# Designing a nanobody against an IS110-like transposase domain

The target is a transposase IS110-like N-terminal domain-containing protein from Actinomycetes.

Target sequence: MRLPLGIDVACRASHRATCTDATGEIHFSGRRFTTIPTDLERLWGSLPTTDAVVVIMEPTRNAWVPLAAWFQCHGAKVVLAPPEQSADLRDYYSKHAKNDRLDSRVLARLPLLHPERLRELSD

Starting nanobody, numbered sequentially along the chain: QVQLQESGGGLVQAGGSLRLSCAASGSISGIDRMGWYRQAPGKQREFVAISYNEIRLYAGSVKGRFTISRDNAKNTVYLQMNSLEPEDTAVYYCNVFEGDDEYWGQGTQVTVSA

Every structure and effect described here is computed, and none is measured.

## Step 1: Positions 33, 55 and 100

Q: Binder Arg33 hydrogen-bonds to target Arg61 and Asn62, binder Ile55 rests against target Val65, Pro66 and Ala69, and binder Asp100 forms salt bridges with target Arg12 and Arg61. True or false: changing Arg33 to Leu, Ile55 to Phe and Asp100 to Tyr is predicted to outperform the starting design.

A: False, it is predicted to underperform badly, with no reliable binding position. Lost polar contacts or extra bulk could be responsible. The starting sequence remains the working design.

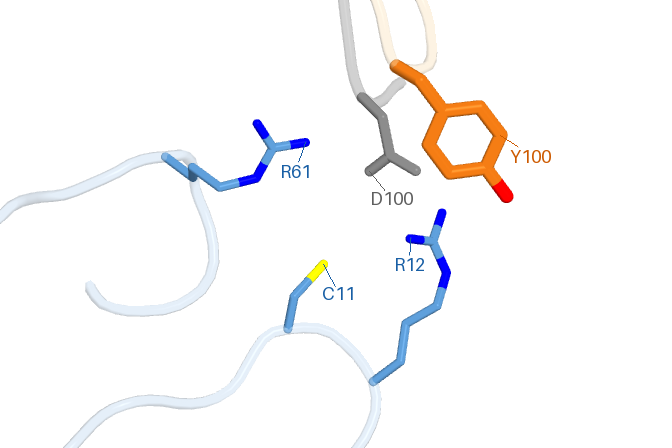
Asp100 to Tyr, overlaid on the earlier pose near target Arg12 and Arg61, with the old side chain gray, the new one orange and target residues blue. Dashes in these pictures mark polar contacts in a single prediction; the text goes by what most predictions agree on, which may be fewer bonds.

## Step 2: Positions 97 and 100

Q: In the binder's CDR3 loop, Phe97 lies against target Arg61 and Asn62, near the Asp100 salt bridges. If we change Phe97 to Leu and Asp100 to Ser, should we expect improvement?

A: No, expect a steep decline and an uncertain pose, so both are dropped. Leucine lacks the flat ring and serine the negative charge, features that probably suit the target's arginines.

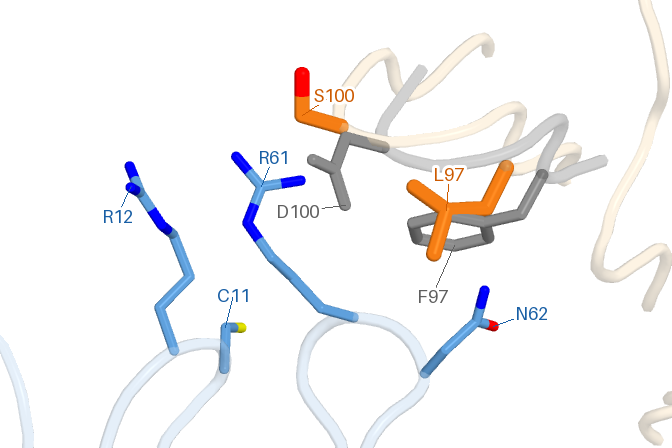
Phe97 to Leu and Asp100 to Ser near target Arg12, Arg61 and Asn62.

## Step 3: Positions 55 and 100

Q: Binder Ile55, in CDR2, covers a nonpolar patch on a target helix, while Asp100 pairs with target arginines. What happens to predicted affinity on changing Ile55 to Ala and Asp100 to Trp?

A: It falls sharply, and neither is kept. No convincing complex emerges, perhaps because alanine covers less of the helix and tryptophan cannot form salt bridges.

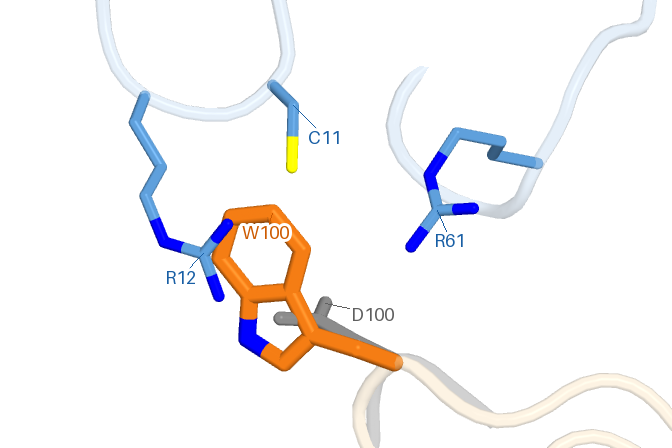
Asp100 to Trp, overlaid on the earlier pose near target Arg12 and Arg61.

## Step 4: Positions 55 and 100

Q: At the same helix and arginine contacts, the binder changes Ile55 to Val and Asp100 to Tyr. Is this a predicted gain, loss or neutral change?

A: A large predicted loss, also discarded, with no dependable pose. Valine is only slightly smaller than isoleucine, so suspicion falls on the missing charge, which every variant so far shares.

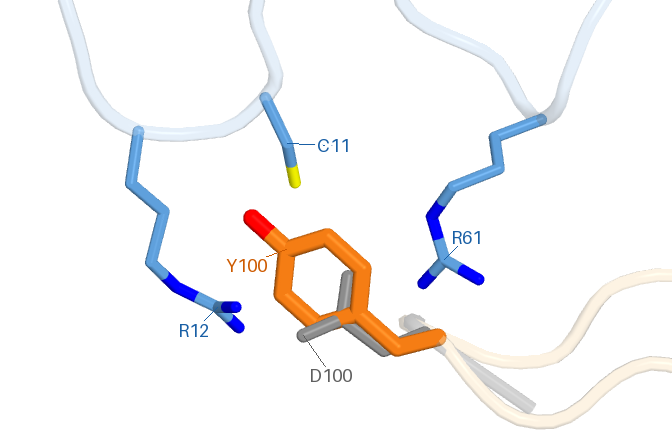
Asp100 to Tyr, overlaid on the earlier pose beside target Cys11, Arg12 and Arg61.

## Step 5: Positions 52, 57 and 59

Q: In CDR2, binder Tyr52 touches target Val65 and Pro66, binder Leu57 meets target Trp64, Val65 and Leu121, and binder Ala59 grazes target Glu120 and Ser122. True or false: changing Tyr52 to Phe, Leu57 to Ile and Ala59 to Pro should outperform the working design.

A: False, predicted binding is far worse, and all are dropped. The pose is unresolved. Proline might distort the neighboring backbone, which hydrogen-bonds to the target, though either other substitution could contribute.

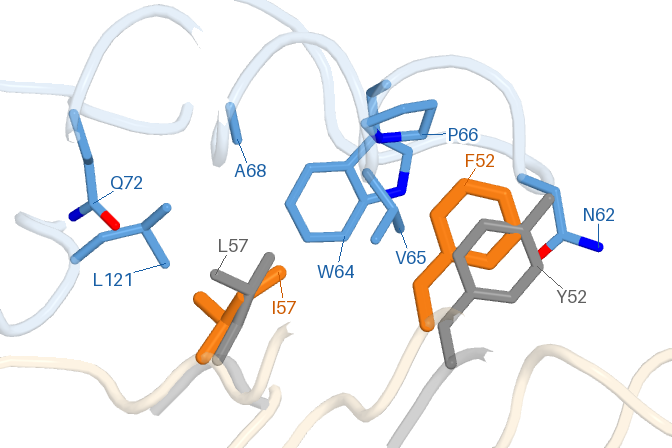
Leu57 to Ile and Tyr52 to Phe, overlaid on the earlier pose near target Trp64, Val65, Pro66 and Leu121.

## Step 6: Positions 28 and 97

Q: Binder Ile28, in CDR1, makes no lasting target contact, while Phe97 leans on target Arg61 and Asn62. Should we expect improvement from changing Ile28 to Thr and Phe97 to Tyr?

A: No, expect no meaningful change, so the working design stands. Binder Thr28 stays clear of the target. Tyr97 keeps the ring contacts and adds a hydrogen bond to the target's Arg61 backbone, with no evident net benefit.

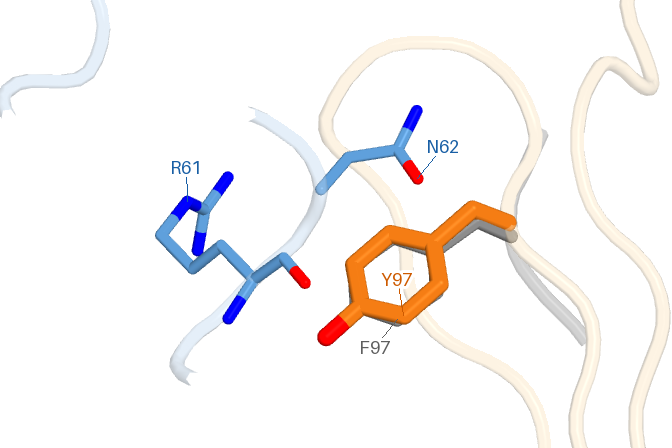
Phe97 to Tyr beside target Arg61 and Asn62.

## Step 7: Positions 52, 57 and 58

Q: Binder Tyr52 and Leu57 flank target Val65, and binder Tyr58 bonds backbone to backbone with target Ser122. What happens to modelled affinity on changing Tyr52 to Pro, Leu57 to Tyr and Tyr58 to Val?

A: It drops steeply, and nothing carries forward. The binder cannot be placed reliably. Proline may bend CDR2, and tyrosine may crowd the space that leucine fills.

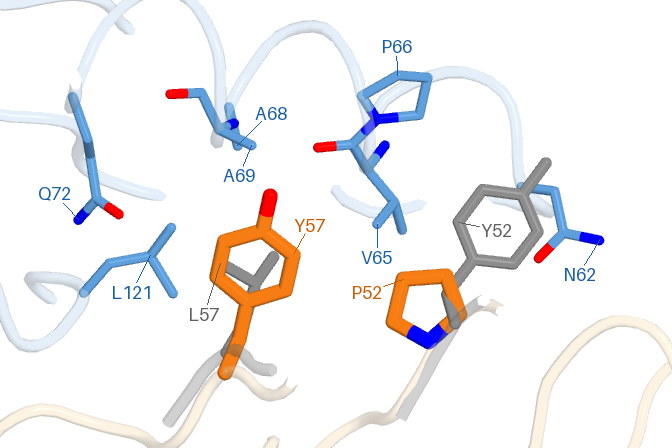
Leu57 to Tyr and Tyr52 to Pro, overlaid on the earlier pose near target Val65, Pro66 and Leu121.

## Step 8: Positions 32, 57 and 58

Q: Binder Asp32 brushes target Asn62, binder Leu57 reaches target Trp64, Val65 and Leu121, and binder Tyr58 pairs with the target's Ser122 backbone. Label the variant changing Asp32 to Tyr, Leu57 to Val and Tyr58 to Phe as a predicted gain, loss or neutral change.

A: A heavy predicted loss, so it is set aside. Without a trustworthy pose the cause is unclear, though valine may be too short to fill leucine's place.

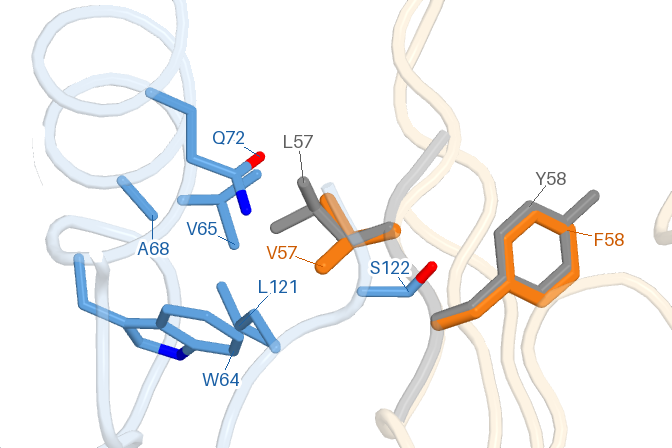
Leu57 to Val and Tyr58 to Phe, overlaid on the earlier pose near target Trp64, Val65, Leu121 and Ser122.

## Step 9: Positions 33 and 52

Q: Binder Arg33 hydrogen-bonds to target Arg61 and Asn62, and binder Tyr52 covers target Val65 and Pro66. True or false: changing Arg33 to Lys and Tyr52 to Ile is expected to beat the working design.

A: False, it is expected to bind far worse and is rejected. No clear pose forms. Lysine preserves the charge but not the hydrogen-bonding geometry, and isoleucine lacks the broad ring, so either could matter.

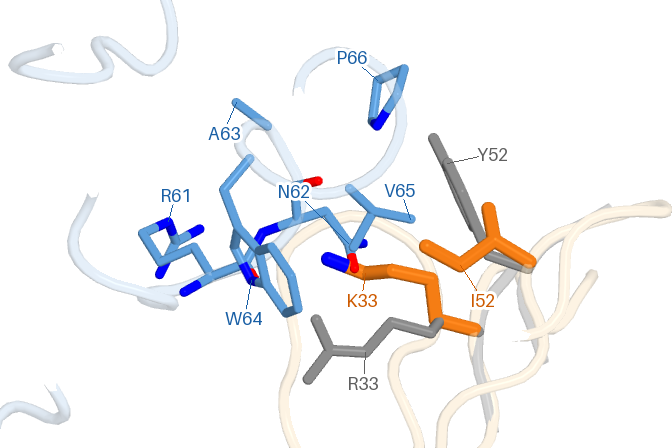
Arg33 to Lys and Tyr52 to Ile, overlaid on the earlier pose along target Arg61 through Pro66.

## Step 10: Positions 55 and 99

Q: Binder Ile55 sits against target Val65, Pro66 and Ala69, while binder Gly99 just skims target Asn62. If we change Ile55 to Phe and Gly99 to Ser, should the binder improve?

A: No, expect a severe decline, with no settled pose, and neither is retained. Phenylalanine may be too bulky for this helix face, or serine may restrict the CDR3 turn beside Asp100.

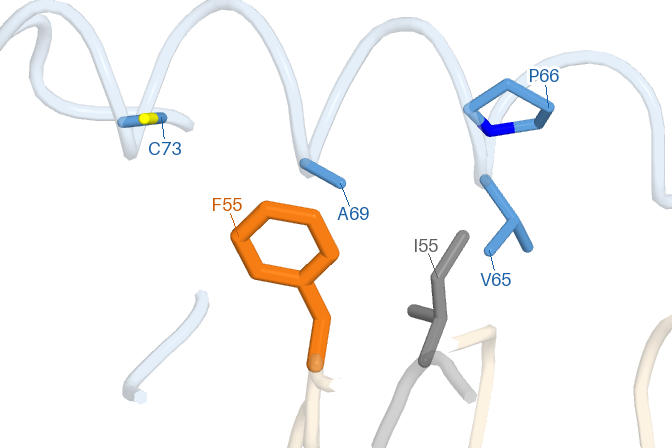
Ile55 to Phe near target Val65, Pro66, Ala69 and Cys73.

## Step 11: Positions 57 and 100

Q: Binder Leu57 nestles among target Trp64, Val65 and Leu121, and binder Asp100 engages target Arg12 and Arg61. How does predicted affinity respond to changing Leu57 to Met and Asp100 to Trp?

A: It falls a long way, and both are dropped. The pose is again doubtful. Methionine is still hydrophobic, making the lost charge the likelier cause.

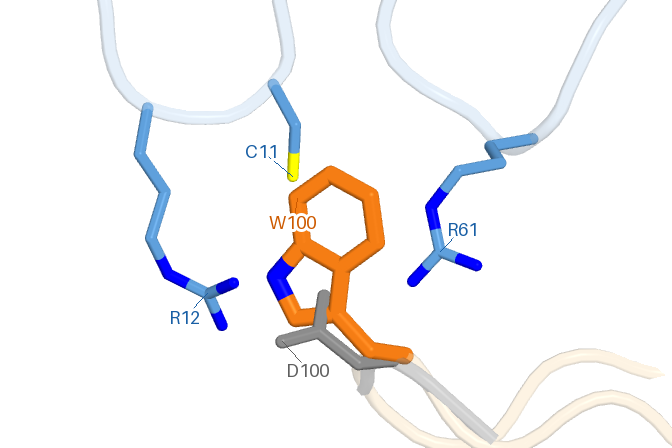
Asp100 to Trp, overlaid on the earlier pose beside target Cys11, Arg12 and Arg61.

## Step 12: Position 50

Q: Binder Ile50, in CDR2, contacts target Trp64 and Val65. Is changing Ile50 to Val a predicted gain, loss or neutral change?

A: A predicted gain, and this becomes the working design. Val50 touches the same residues, but other contacts shift. Binder Tyr37 now hydrogen-bonds to the target's Pro59 backbone, and binder Arg45 forms a salt bridge with target Glu84. Binder Arg33 trades packing against target Asn62 for Val65, and Asp100 loses a backbone hydrogen bond to target Arg61. The smaller side chain may let the surfaces settle differently in this setting.

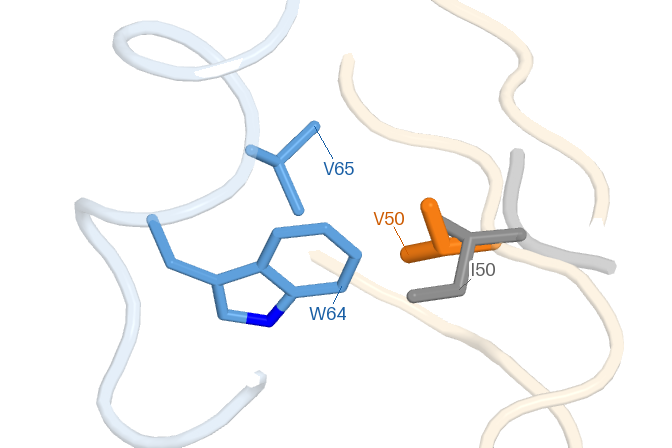
Ile50 to Val against target Trp64 and Val65.

## Step 13: Positions 28 and 32

Q: In CDR1, binder Ile28 is clear of the target and Asp32 only grazes target Asn62. True or false: changing Ile28 to Thr and Asp32 to Asn is predicted to outperform the working design.

A: True, predicted binding improves, and both are kept. Neither new residue holds a steady contact, so the effect may be indirect. Binder Arg33 moves its backbone-directed hydrogen bonding from target Arg61 to Thr60 and Asn62, while the Arg45 salt bridge and Phe97's contact with target Asn62 disappear. These shifts do not clearly explain the gain.

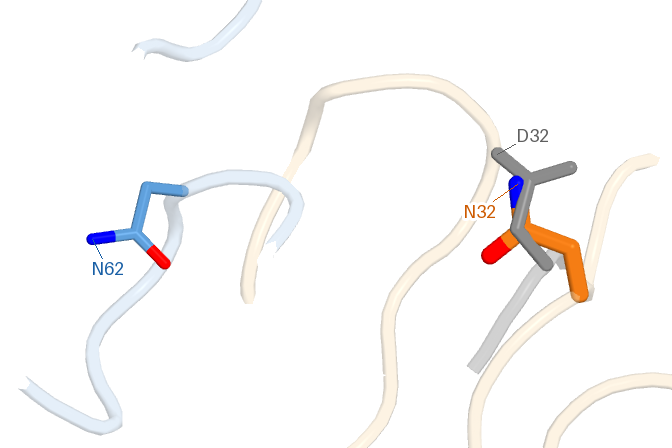
Asp32 to Asn near target Asn62.

## Step 14: Positions 52 and 100

Q: Binder Tyr52 lies over target Val65 and Pro66, and Asp100 now has its salt bridge with target Arg12 alone. Should we expect improvement from changing Tyr52 to Leu and Asp100 to Glu?

A: No, expect a decline, so neither is adopted. Leu52 keeps the same partners, while Glu100 touches target Arg12 without a salt bridge. Side-chain length may therefore matter alongside charge, although the missing ring could also be costly.

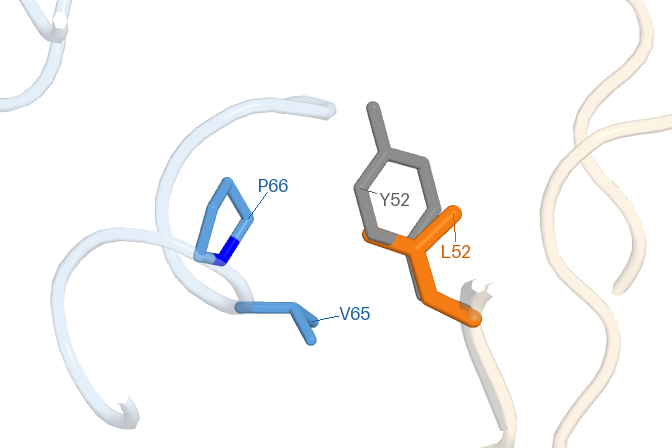
Tyr52 to Leu against target Val65 and Pro66.

## Step 15: Positions 57, 58 and 100

Q: Binder Leu57 contacts target Trp64, Val65 and Leu121, binder Tyr58 bonds to the target's Ser122 backbone, and binder Asp100 pairs with target Arg12. What happens to computed affinity on changing Leu57 to Ile, Tyr58 to Met and Asp100 to Asn?

A: It falls sharply, and the working design stays. Met58 preserves the backbone bond, but Ile57 loses target Trp64, and Asn100 gives up the salt bridge and touches target Cys11. Binder Arg33 also loses its bonds to the target backbone. Poorer packing and lost charge are both plausible causes.

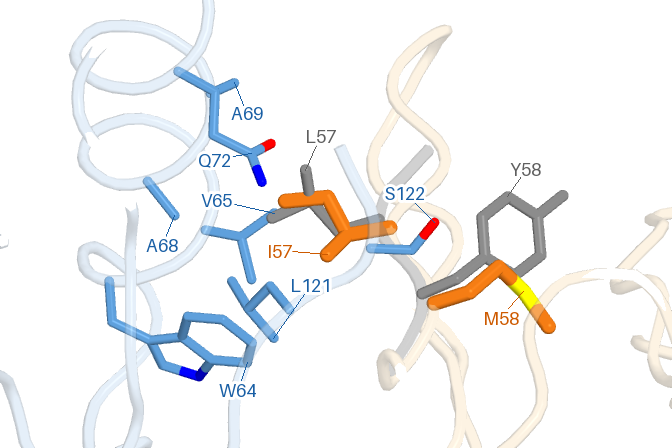
Leu57 to Ile and Tyr58 to Met near target Trp64, Val65, Leu121 and Ser122.

## Step 16: Positions 33, 50 and 97

Q: Binder Arg33 bonds to the backbone of target Thr60 and Asn62 and touches Val65. Binder Val50 meets target Trp64 and Val65, and binder Phe97 rests on target Arg61. Is changing Arg33 to Gly, Val50 to Ile and Phe97 to Tyr a predicted gain, loss or neutral change?

A: A predicted gain, and all three enter the working design. Gly33 makes no steady contact, and Ile50 touches only target Val65. Tyr97 hydrogen-bonds to the target's Arg61 backbone and lies against Arg61 and Asn62, and binder Tyr52 now reaches Asn62 too. Removing the arginine may make room for the tyrosines and the restored isoleucine, but no single substitution can take the credit.

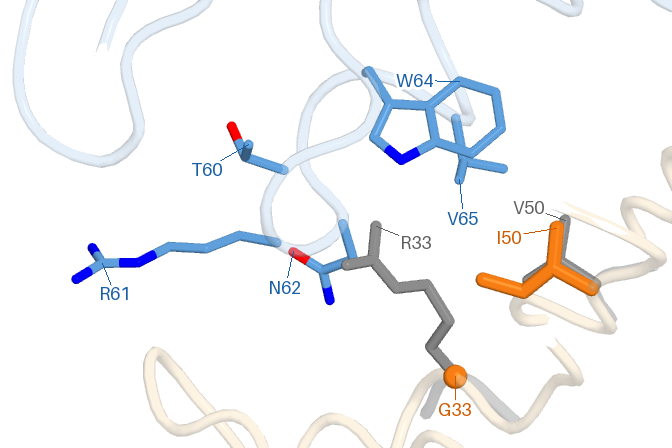
Arg33 to Gly and Val50 to Ile near target Thr60, Asn62, Trp64 and Val65.

## Step 17: Positions 52 and 102

Q: Binder Tyr52 spans target Asn62, Val65 and Pro66, while binder Glu102, in CDR3, lightly touches target Arg61. True or false: changing Tyr52 to Phe and Glu102 to Gly should outperform the working design.

A: False, it is predicted to bind far worse, with no credible pose, and is discarded. The tyrosine hydroxyl may matter, or glycine may loosen CDR3 while removing a helpful charge near the target's arginines.

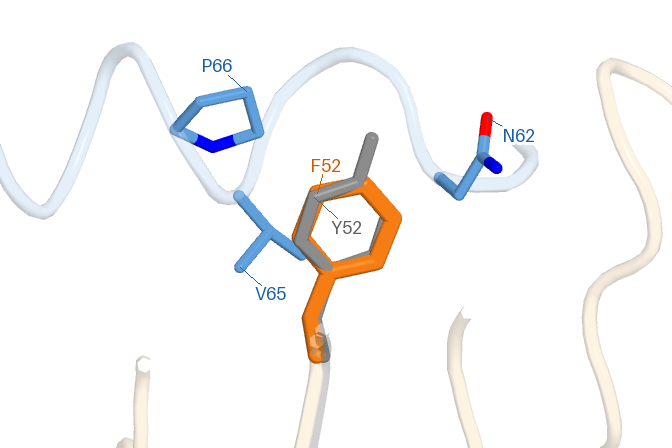
Tyr52 to Phe beside target Asn62, Val65 and Pro66.

## What the predictions favor

The best design comes from step 16. It differs from the start by Ile28 to Thr, Asp32 to Asn, Arg33 to Gly and Phe97 to Tyr, and is predicted to bind far better, with a confidently modelled interface.

Final sequence: QVQLQESGGGLVQAGGSLRLSCAASGSTSGINGMGWYRQAPGKQREFVAISYNEIRLYAGSVKGRFTISRDNAKNTVYLQMNSLEPEDTAVYYCNVYEGDDEYWGQGTQVTVSA

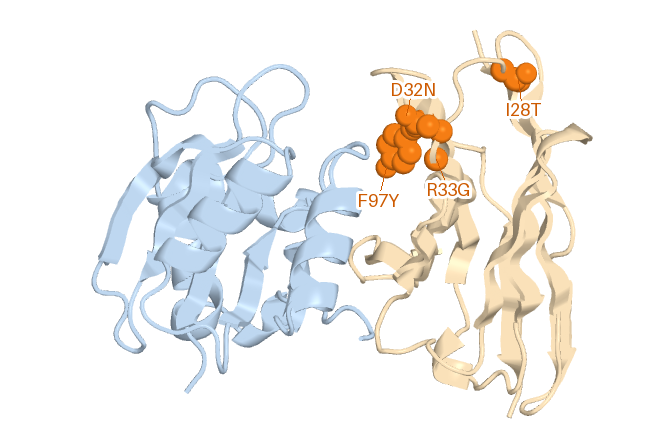
The final complex, with the target pale blue, the binder pale orange and side chains that differ from the start as orange spheres.

The predictions favor a closely fitted hydrophobic surface over target Trp64, Val65, Pro66 and Ala69. The binder supplies it with aromatic Phe47 and Tyr52 and aliphatic Ile50, Ile55 and Leu57. Valine also works at position 50, and does better in the starting sequence.

Around target Arg12, Arg61 and Asn62, they favor polar partners: a short, acidic Asp100 for the salt bridge, Tyr97 for its ring and hydrogen bond, and Asn32, which in the final model hydrogen-bonds to Asn62. In this combination, position 33 needs no side chain.

Further contacts hold the edges. Binder Tyr58 and Gly60 pair with the backbone of target Ser122 and Glu120, binder Tyr37 bonds to the target's Pro59 backbone, and binder Glu46 forms a salt bridge with target Arg119.

The predictions argue against replacing binder Asp100, Tyr52, Ile55 or Leu57, even with similar residues. Every variant that does so fares worse, although each carries other substitutions, so the individual costs remain uncertain.